# Editing a minibinder against a stress-response A/B barrel protein

This site posed a problem of mixed chemistry. A proline and a phenylalanine offered a small nonpolar patch, glycine-rich stretches left the backbone exposed, and flexible charged side chains lay nearby. A binder had to cover that surface while compensating its polar groups for the water they lost.

The target was a bacterial stress-response A/B barrel domain-containing protein, possibly just one domain of it, and the binder was a helical minibinder of 78 residues. Nothing was measured; all structures and outcomes came from a predictive model.

Target sequence: MVKHIVMWRLCDEAHGNSAQVNARLMKEKLEALSGRIPGLLSIEVGLDFSCTDSSADVVLYSEFANKAALETYQSHPEHEALKPFIGGATRERRLVDYEC

Starting binder: MRRLLSLAEELRRLMDQNASEAEYMPVVKQIYELGKEEGKKSPLVEAAFEEFRHAGDVREEYLAALDRLIRVVQMYFQ

Backbone model:
Amino acid sequence: MVKHIVMWRLCDEAHGNSAQVNARLMKEKLEALSGRIPGLLSIEVGLDFSCTDSSADVVLYSEFANKAALETYQSHPEHEALKPFIGGATRERRLVDYEC
Amino acid sequence: MRRLLSLAEELRRLMDQNASEAEYMPVVKQIYELGKEEGKKSPLVEAAFEEFRHAGDVREEYLAALDRLIRVVQMYFQ
Repeated sequence: MVKHIVMWRLCDEAHGNSAQVNARLMKEKLEALSGRIPGLLSIEVGLDFSCTDSSADVVLYSEFANKAALETYQSHPEHEALKPFIGGATRERRLVDYEC
Repeated sequence: MRRLLSLAEELRRLMDQNASEAEYMPVVKQIYELGKEEGKKSPLVEAAFEEFRHAGDVREEYLAALDRLIRVVQMYFQ
């Protein structure tokens, strides 16, 4: 199994929306991939409430059957369709991919 | 190729203007379709299009990939 964990900090505004609205939209869009991507076993998007200097704004917590399933996800049309929204709305991205 | 350039320049303007998803996504979809066809005509355009299509890490990188696509397509006409 593979965990794919991504953290973002959002632009103050993007797409005509505040960061708060865009965070909610990111959650909705990413979690909608559940059941639509081969080998995606679970997906959860969290919205940060701590708001510290160390905090990100949004976290993706996802699990894949194997590394090949993760690669398939990253090139999947449903995922690629989200890139203009996510790219346009975020200012910082960190990720960790690990086997478990 | 001129249509691809016009679409990419329009997208850059829409992103600078903080346009809504409803406004910019039709342009993005046309760029994706046309970029596949126009990329067949030039390896440089193909490479820049693939970079743009896979860009999505953060805003600065997304816009840089779009600007590179614009520059490479402009060079096609030189």

Each design was made from the baseline, the best binder up to that point, and compared with it. All edits were on the binder.

## Design 1: Lys29→Asn/Lys36→Ala

Both lysines sat on binder helix 2, without steady contact with the target. The modelled complex with this variant was about as tight as the baseline's, and the edits were not kept. Neither Asn29 nor Ala36 engaged the target, so these two positive charges probably mattered little to the interface.

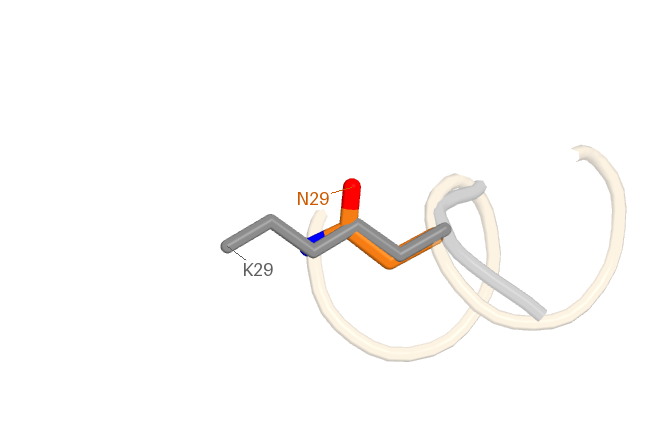
Lys29→Asn, with the old side chain gray and the new one orange; target residues, blue in close-ups, are too distant to appear here. Only one of the repeated predictions is pictured each time, with dashes for its possible hydrogen bonds; the text counts only contacts that most of the models share.

## Design 2: Val58→Gln/Arg59→Asn

Val58, in the loop before helix 4, lay along target Thr90 through Arg93. Arg59, on helix 4, rested against target Cys11 and Gly88, hydrogen-bonded to the Gly88 backbone, and paired its own backbone with those of Gly87 and Thr90.

The variant's predicted affinity came out far behind the baseline's, and it was dropped. The binder could no longer be placed reliably, so the new contacts were unknown. The pair may have disturbed a closely fitted segment, but neither edit could be blamed alone.

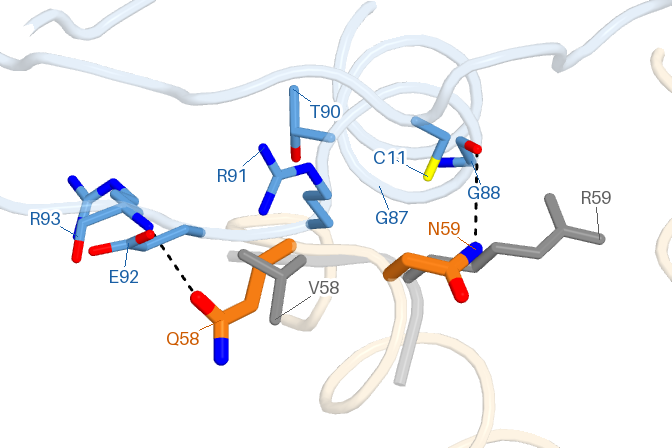
Val58→Gln/Arg59→Asn, with target Cys11, Gly87, Gly88 and Thr90 through Arg93.

## Design 3: Asn18→Trp

Asn18, in the loop after helix 1, shared a backbone-to-backbone hydrogen bond with target Gly16. The model expected binding to fall sharply, and the baseline stood. No dependable binding arrangement emerged. Although the bond used only backbone atoms, a bulky indole may have crowded the target loop or disfavored a turn that asparagine adopts easily.

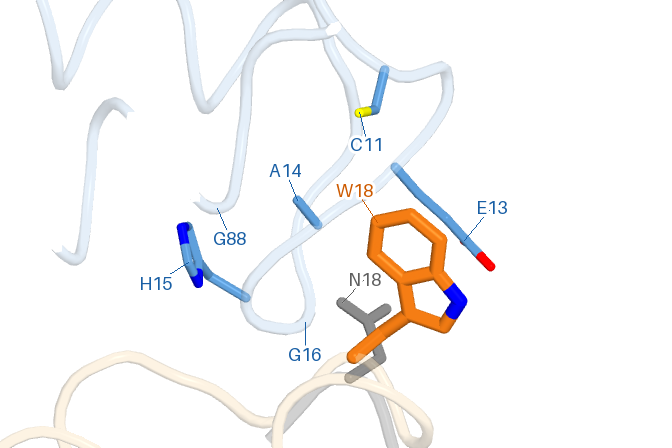
Asn18→Trp, with target Cys11, Glu13 through Gly16, and Gly88.

## Design 4: Asp57→Tyr

The binder's loop residue Asp57 leaned on target Arg93, formed a salt bridge with it, and made a backbone hydrogen bond to Thr90. Predicted binding after the edit remained comparable, so aspartate stayed. Tyr57 gave up the salt bridge but preserved the packing and the hydrogen bond. An aromatic ring can lie favorably against arginine, which may have offset the lost charge pair.

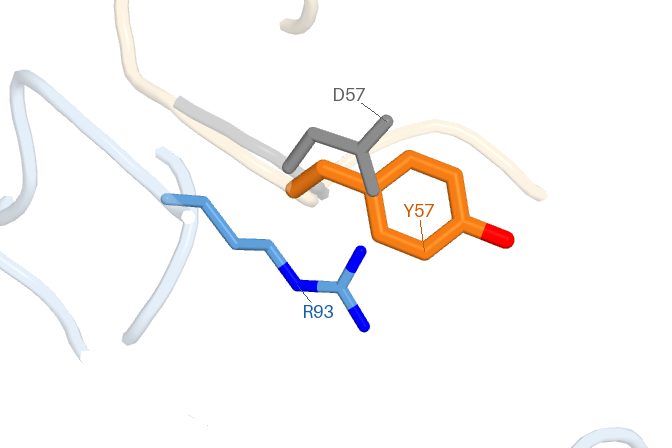
Asp57→Tyr beside target Arg93.

## Design 5: Tyr24→Ile/Gly56→Ala

Tyr24, on helix 2, packed against target His15 and hydrogen-bonded to it, while the loop residue Gly56 grazed target Lys83, Ile86 and Gly87. All told, the variant was predicted to bind much as the baseline did, and it was not adopted.

Ile24 only brushed His15, and Ala56 settled against Lys83. Binder Asn18, Ala19 and Glu21 gained hydrogen bonds to target Glu13, Gly16 and His15, respectively. Meanwhile, binder His54 and Asp57 lost their backbone hydrogen bonds, and Val58 left target Arg93. Gains and losses appeared to cancel.

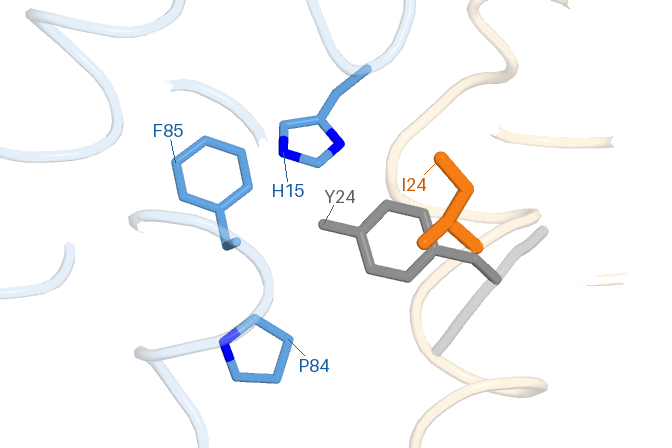
Tyr24→Ile, with target His15, Pro84 and Phe85.

## Design 6: Val58→Ser

The binder's loop valine covered target Thr90, Arg91, Glu92 and Arg93. The complex with the serine variant was modelled as less tight than the baseline's, and valine stayed. Ser58 packed only against Arg91. The smaller, unbranched side chain probably lacked the surface to cover this strand.

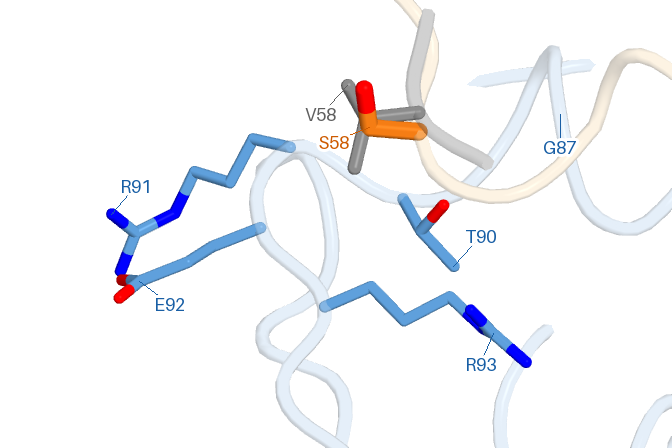
Val58→Ser, with target Gly87 and Thr90 through Arg93.

## Design 7: His54→Lys/Val58→Thr

His54, at the end of helix 3, made a backbone hydrogen bond to target Lys83, and Val58 lay along target Thr90 through Arg93. Set against the baseline, the variant's computed affinity came out ahead, and both edits were carried forward.

Lys54 retained the backbone bond. Thr58 covered Thr90 through Glu92 but not Arg93, and binder Asp57 lost its bond to Thr90. These contacts did not explain the gain, and neither edit was tested alone. Threonine does share valine's branched shape, which may have preserved packing that serine could not.

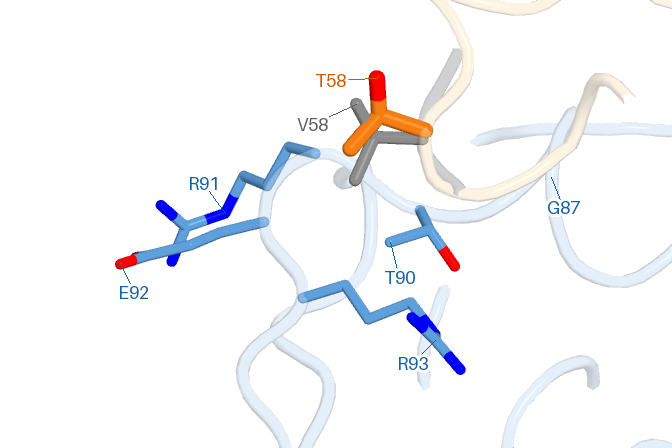
Val58→Thr, with target Gly87 and Thr90 through Arg93.

## Design 8: Glu21→Asp/Ala55→Phe

Glu21, on helix 2, formed a salt bridge with target Lys29, and the loop residue Ala55 just reached target Lys83. For this pair, the model expected binding to fall steeply, and both edits were discarded.

Asp21 kept the bridge and also met target Phe85, while Phe55 lay against target Lys83 and Pro84. The added contacts left the loss unexplained. Strain from a shorter acid or a crowded loop was one possibility.

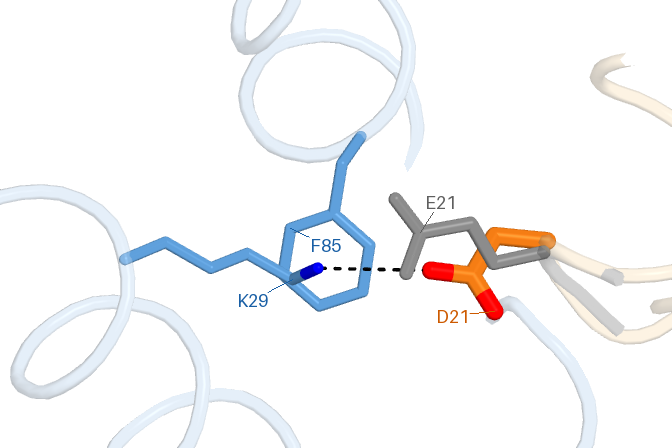
Glu21→Asp, with target Lys29 and Phe85.

## Design 9: Phe52→Glu

Phe52, on helix 3, had no persistent contact with the target. Modelled binding after the edit deteriorated greatly, so phenylalanine stayed.

Glu52 made no steady contact either, yet the interface shifted. Binder Met15 and Tyr24 replaced Met25 against target Pro84, and binder Asn18 reached target Ala14. Tyr24 lost its hydrogen bond to target His15, and binder Thr58 left target Thr90. The phenylalanine may have supported the binder's own helical packing, a role that suits a charged group poorly.

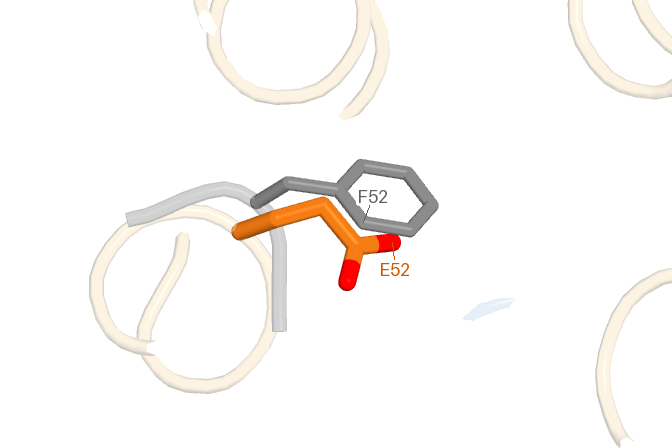
Phe52→Glu, with no target residue near enough to draw.

## Design 10: Glu46→Arg/Gly56→Asp

Glu46, on helix 3, had no steady target partner. In this baseline, Gly56 shared a backbone-to-backbone hydrogen bond with target Gly87. All told, the variant was predicted to bind more strongly, and it became the baseline.

Arg46 also lacked a steady partner, while Asp56 traded the backbone bond for packing against target Lys83. An acid near that lysine was plausibly favorable, although no salt bridge appeared and Arg46 could have contributed indirectly.

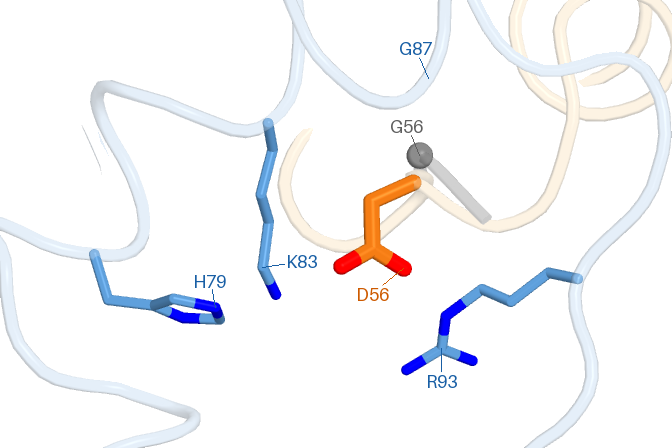
Gly56→Asp, with target His79, Lys83, Gly87 and Arg93.

## Design 11: Ser20→Asn/Asp56→Gln

Ser20, in the loop before helix 2, lightly touched target His15, and Asp56 rested on target Lys83. The predicted complex was far less tight than the baseline's, and the variant was set aside.

Asn20 still only grazed His15. Gln56 reached both Lys83 and target Arg93, and binder Thr58 picked up target Glu92. Losing a negative charge near two basic residues may have outweighed the extra packing, though an effect of Asn20 could not be excluded.

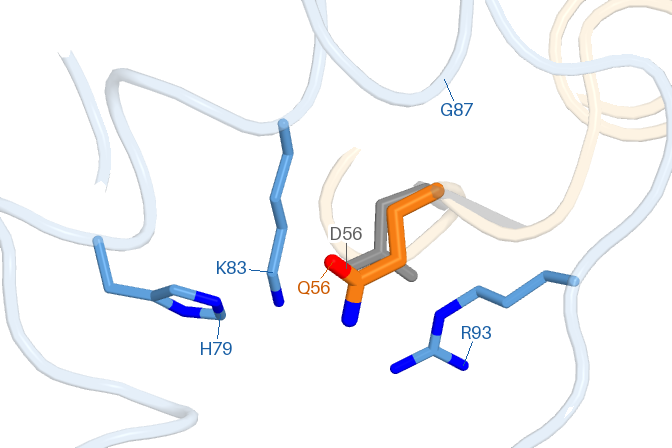
Asp56→Gln, with target His79, Lys83, Gly87 and Arg93.

## Design 12: Thr58→Ser/Tyr62→Leu

Thr58 lay against target Thr90 and Arg91, and Tyr62, on helix 4, covered target Pro84. The variant's expected affinity came out far behind, leaving the baseline unchanged.

Ser58 held only Arg91, and Leu62 merely skimmed target Pro84, Gly87 and Gly88. A new salt bridge from binder Asp56 to target Arg93 apparently could not make up for the thinner packing. Serine behaved as in design 6, but the leucine's share of the loss was unresolved.

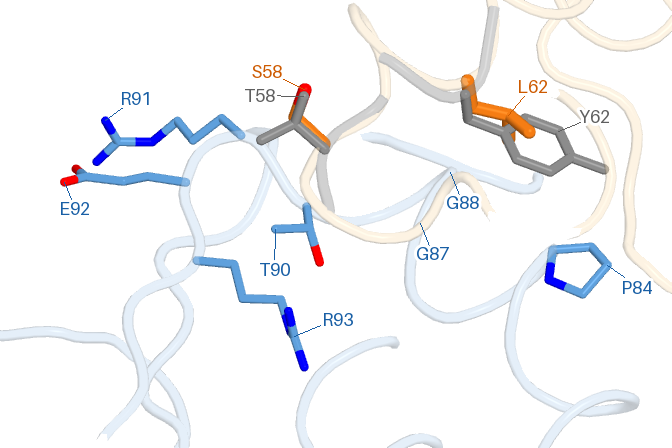
Thr58→Ser/Tyr62→Leu, with target Pro84, Gly87, Gly88 and Thr90 through Arg93.

## Design 13: Met15→Ser/Tyr24→Gln

Met15, on binder helix 1, brushed target His15 and Gly88. Tyr24 both packed against that histidine and hydrogen-bonded to it. The model expected binding to fall, and neither edit was kept.

Ser15 had no lasting contact, and Gln24 retained the hydrogen bond without the packing. Binder Asn18 gained contact with target Ala14 and hydrogen bonds to the His15 and Gly16 backbone. Lost nonpolar surface at either edited position probably outweighed those gains.

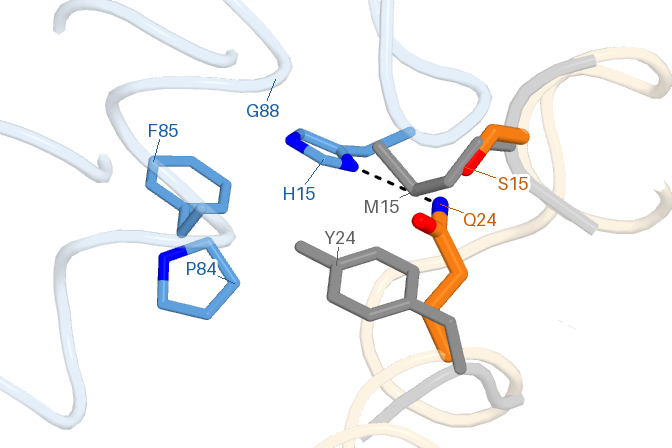
Met15→Ser/Tyr24→Gln, with target His15, Pro84, Phe85 and Gly88.

## Design 14: Asp57→Leu

Asp57 held target Arg93 through packing and a salt bridge. Computed binding after the edit deteriorated severely, and aspartate was retained.

Leu57 made a backbone hydrogen bond to target Thr90 but let go of Arg93. Binder Asp56 left target Lys83, and Thr58 exchanged target Thr90 for Glu92. Binder Tyr24 and Tyr62 gained target Pro84 and Gly87, respectively. Since tyrosine had been tolerated on an earlier baseline, engaging Arg93 seemed more important than charge as such.

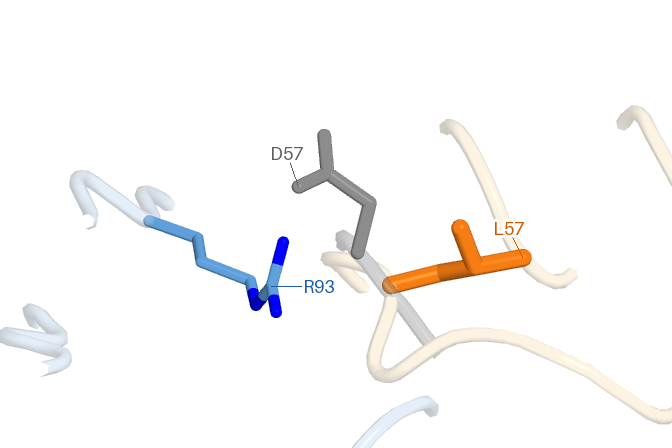
Asp57→Leu beside target Arg93.

## Design 15: Tyr24→Trp

The packing and hydrogen bonding of binder Tyr24 were confined to target His15. All told, the tryptophan variant was expected to bind more strongly, and it became the baseline.

Trp24 preserved both interactions and extended to target Pro84 and Phe85, while binder Met25 left Pro84. Binder Asn18 added packing on target Ala14 and hydrogen bonds to the His15 and Gly16 backbone. The larger ring probably helped by spanning the histidine and the nonpolar patch while still offering a hydrogen-bond donor.

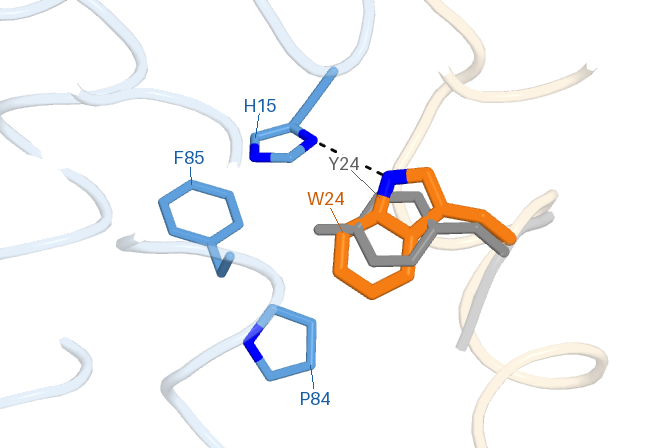
Tyr24→Trp, with target His15, Pro84 and Phe85.

## Design 16: Trp24→Tyr/Leu34→Ala

Trp24 bridged target His15, Pro84 and Phe85, whereas Leu34, farther along helix 2, made no steady target contact. The modelled complex was less tight than the baseline's, and the pair was rejected.

Tyr24 engaged only His15, and Ala34 had no steady partner. Binder Met25 returned to Pro84, and Asn18 lost its added bond to target Gly16. This largely reversed design 15, which likely explained the decline, though shortening Leu34 may also have loosened the binder.

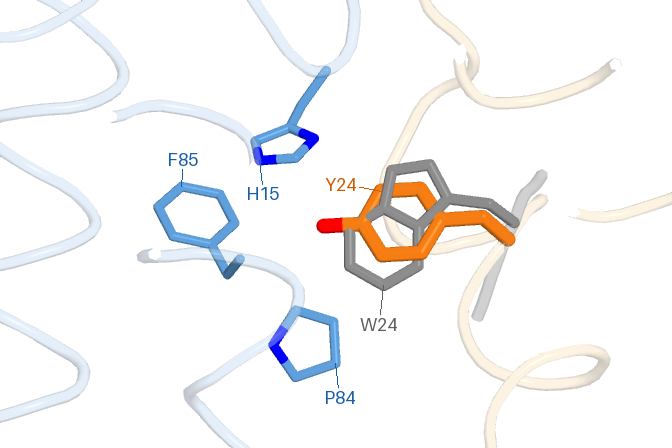
Trp24→Tyr, with target His15, Pro84 and Phe85.

## Design 17: Trp24→His

Binder Trp24 hydrogen-bonded to target His15 and lay against His15, Pro84 and Phe85. The histidine variant's predicted affinity came out far behind the baseline's, and tryptophan stayed.

His24 kept the hydrogen bond but none of the packing. Binder Glu21 and Met25 met Phe85 and Pro84, respectively, and Thr58 lost target Thr90. As with glutamine, the hydrogen bond seemed a poor substitute for nonpolar bulk.

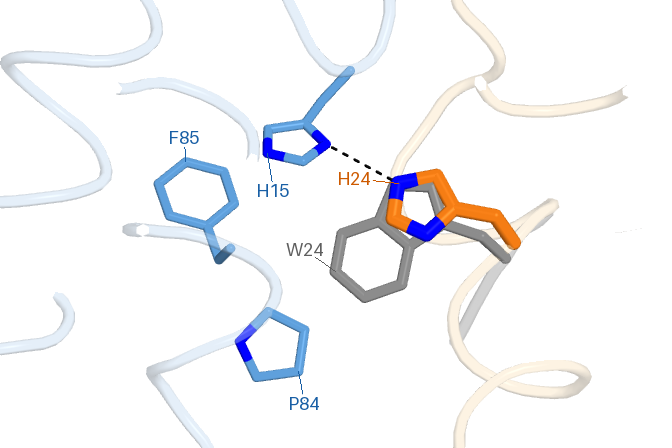
Trp24→His, with target His15, Pro84 and Phe85.

## The final binder

Design 15 was the best overall, with predicted binding far stronger than the starting binder's. It carried Tyr24→Trp/Glu46→Arg/His54→Lys/Gly56→Asp/Val58→Thr.

Final sequence: MRRLLSLAEELRRLMDQNASEAEWMPVVKQIYELGKEEGKKSPLVRAAFEEFRKADDTREEYLAALDRLIRVVQMYFQ

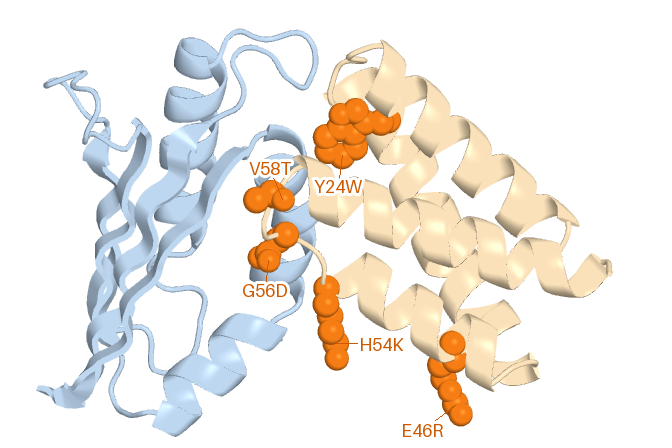
The final complex, with the target pale blue, the binder pale orange and the side chains that differ from the start as orange spheres.

## What the predictions favored

At binder position 24, the predictions favored a large, mostly nonpolar side chain, best of all a tryptophan reaching target His15, Pro84 and Phe85. Isoleucine was tolerated in place of tyrosine alongside another edit, while designs with glutamine or histidine fared worse.

In the loop before helix 4, they favored a residue at 57 that engaged target Arg93, such as aspartate or tyrosine, and a compact branched one at 58, threonine or valine, against target Thr90 and Arg91. Aspartate at 56, beside target Lys83, also looked useful, though that evidence came only from paired edits.

The rest of the interface lay with binder Asn18 on the target's Ala14 to Gly16 loop, Arg59 on target Cys11 and the backbone around Gly88, and Tyr62 on target Pro84. Binder Glu21 and Arg53 supplied salt bridges to target Lys29 and Glu80.

The predictions disfavored tryptophan at 18, leucine at 57, serine at 58, and an acid in place of Phe52, even though that residue had no steady target contact. They also disfavored the joint replacement of Val58 and Arg59 by amides, and Glu21→Asp/Ala55→Phe, where extra contacts came with much weaker predicted binding.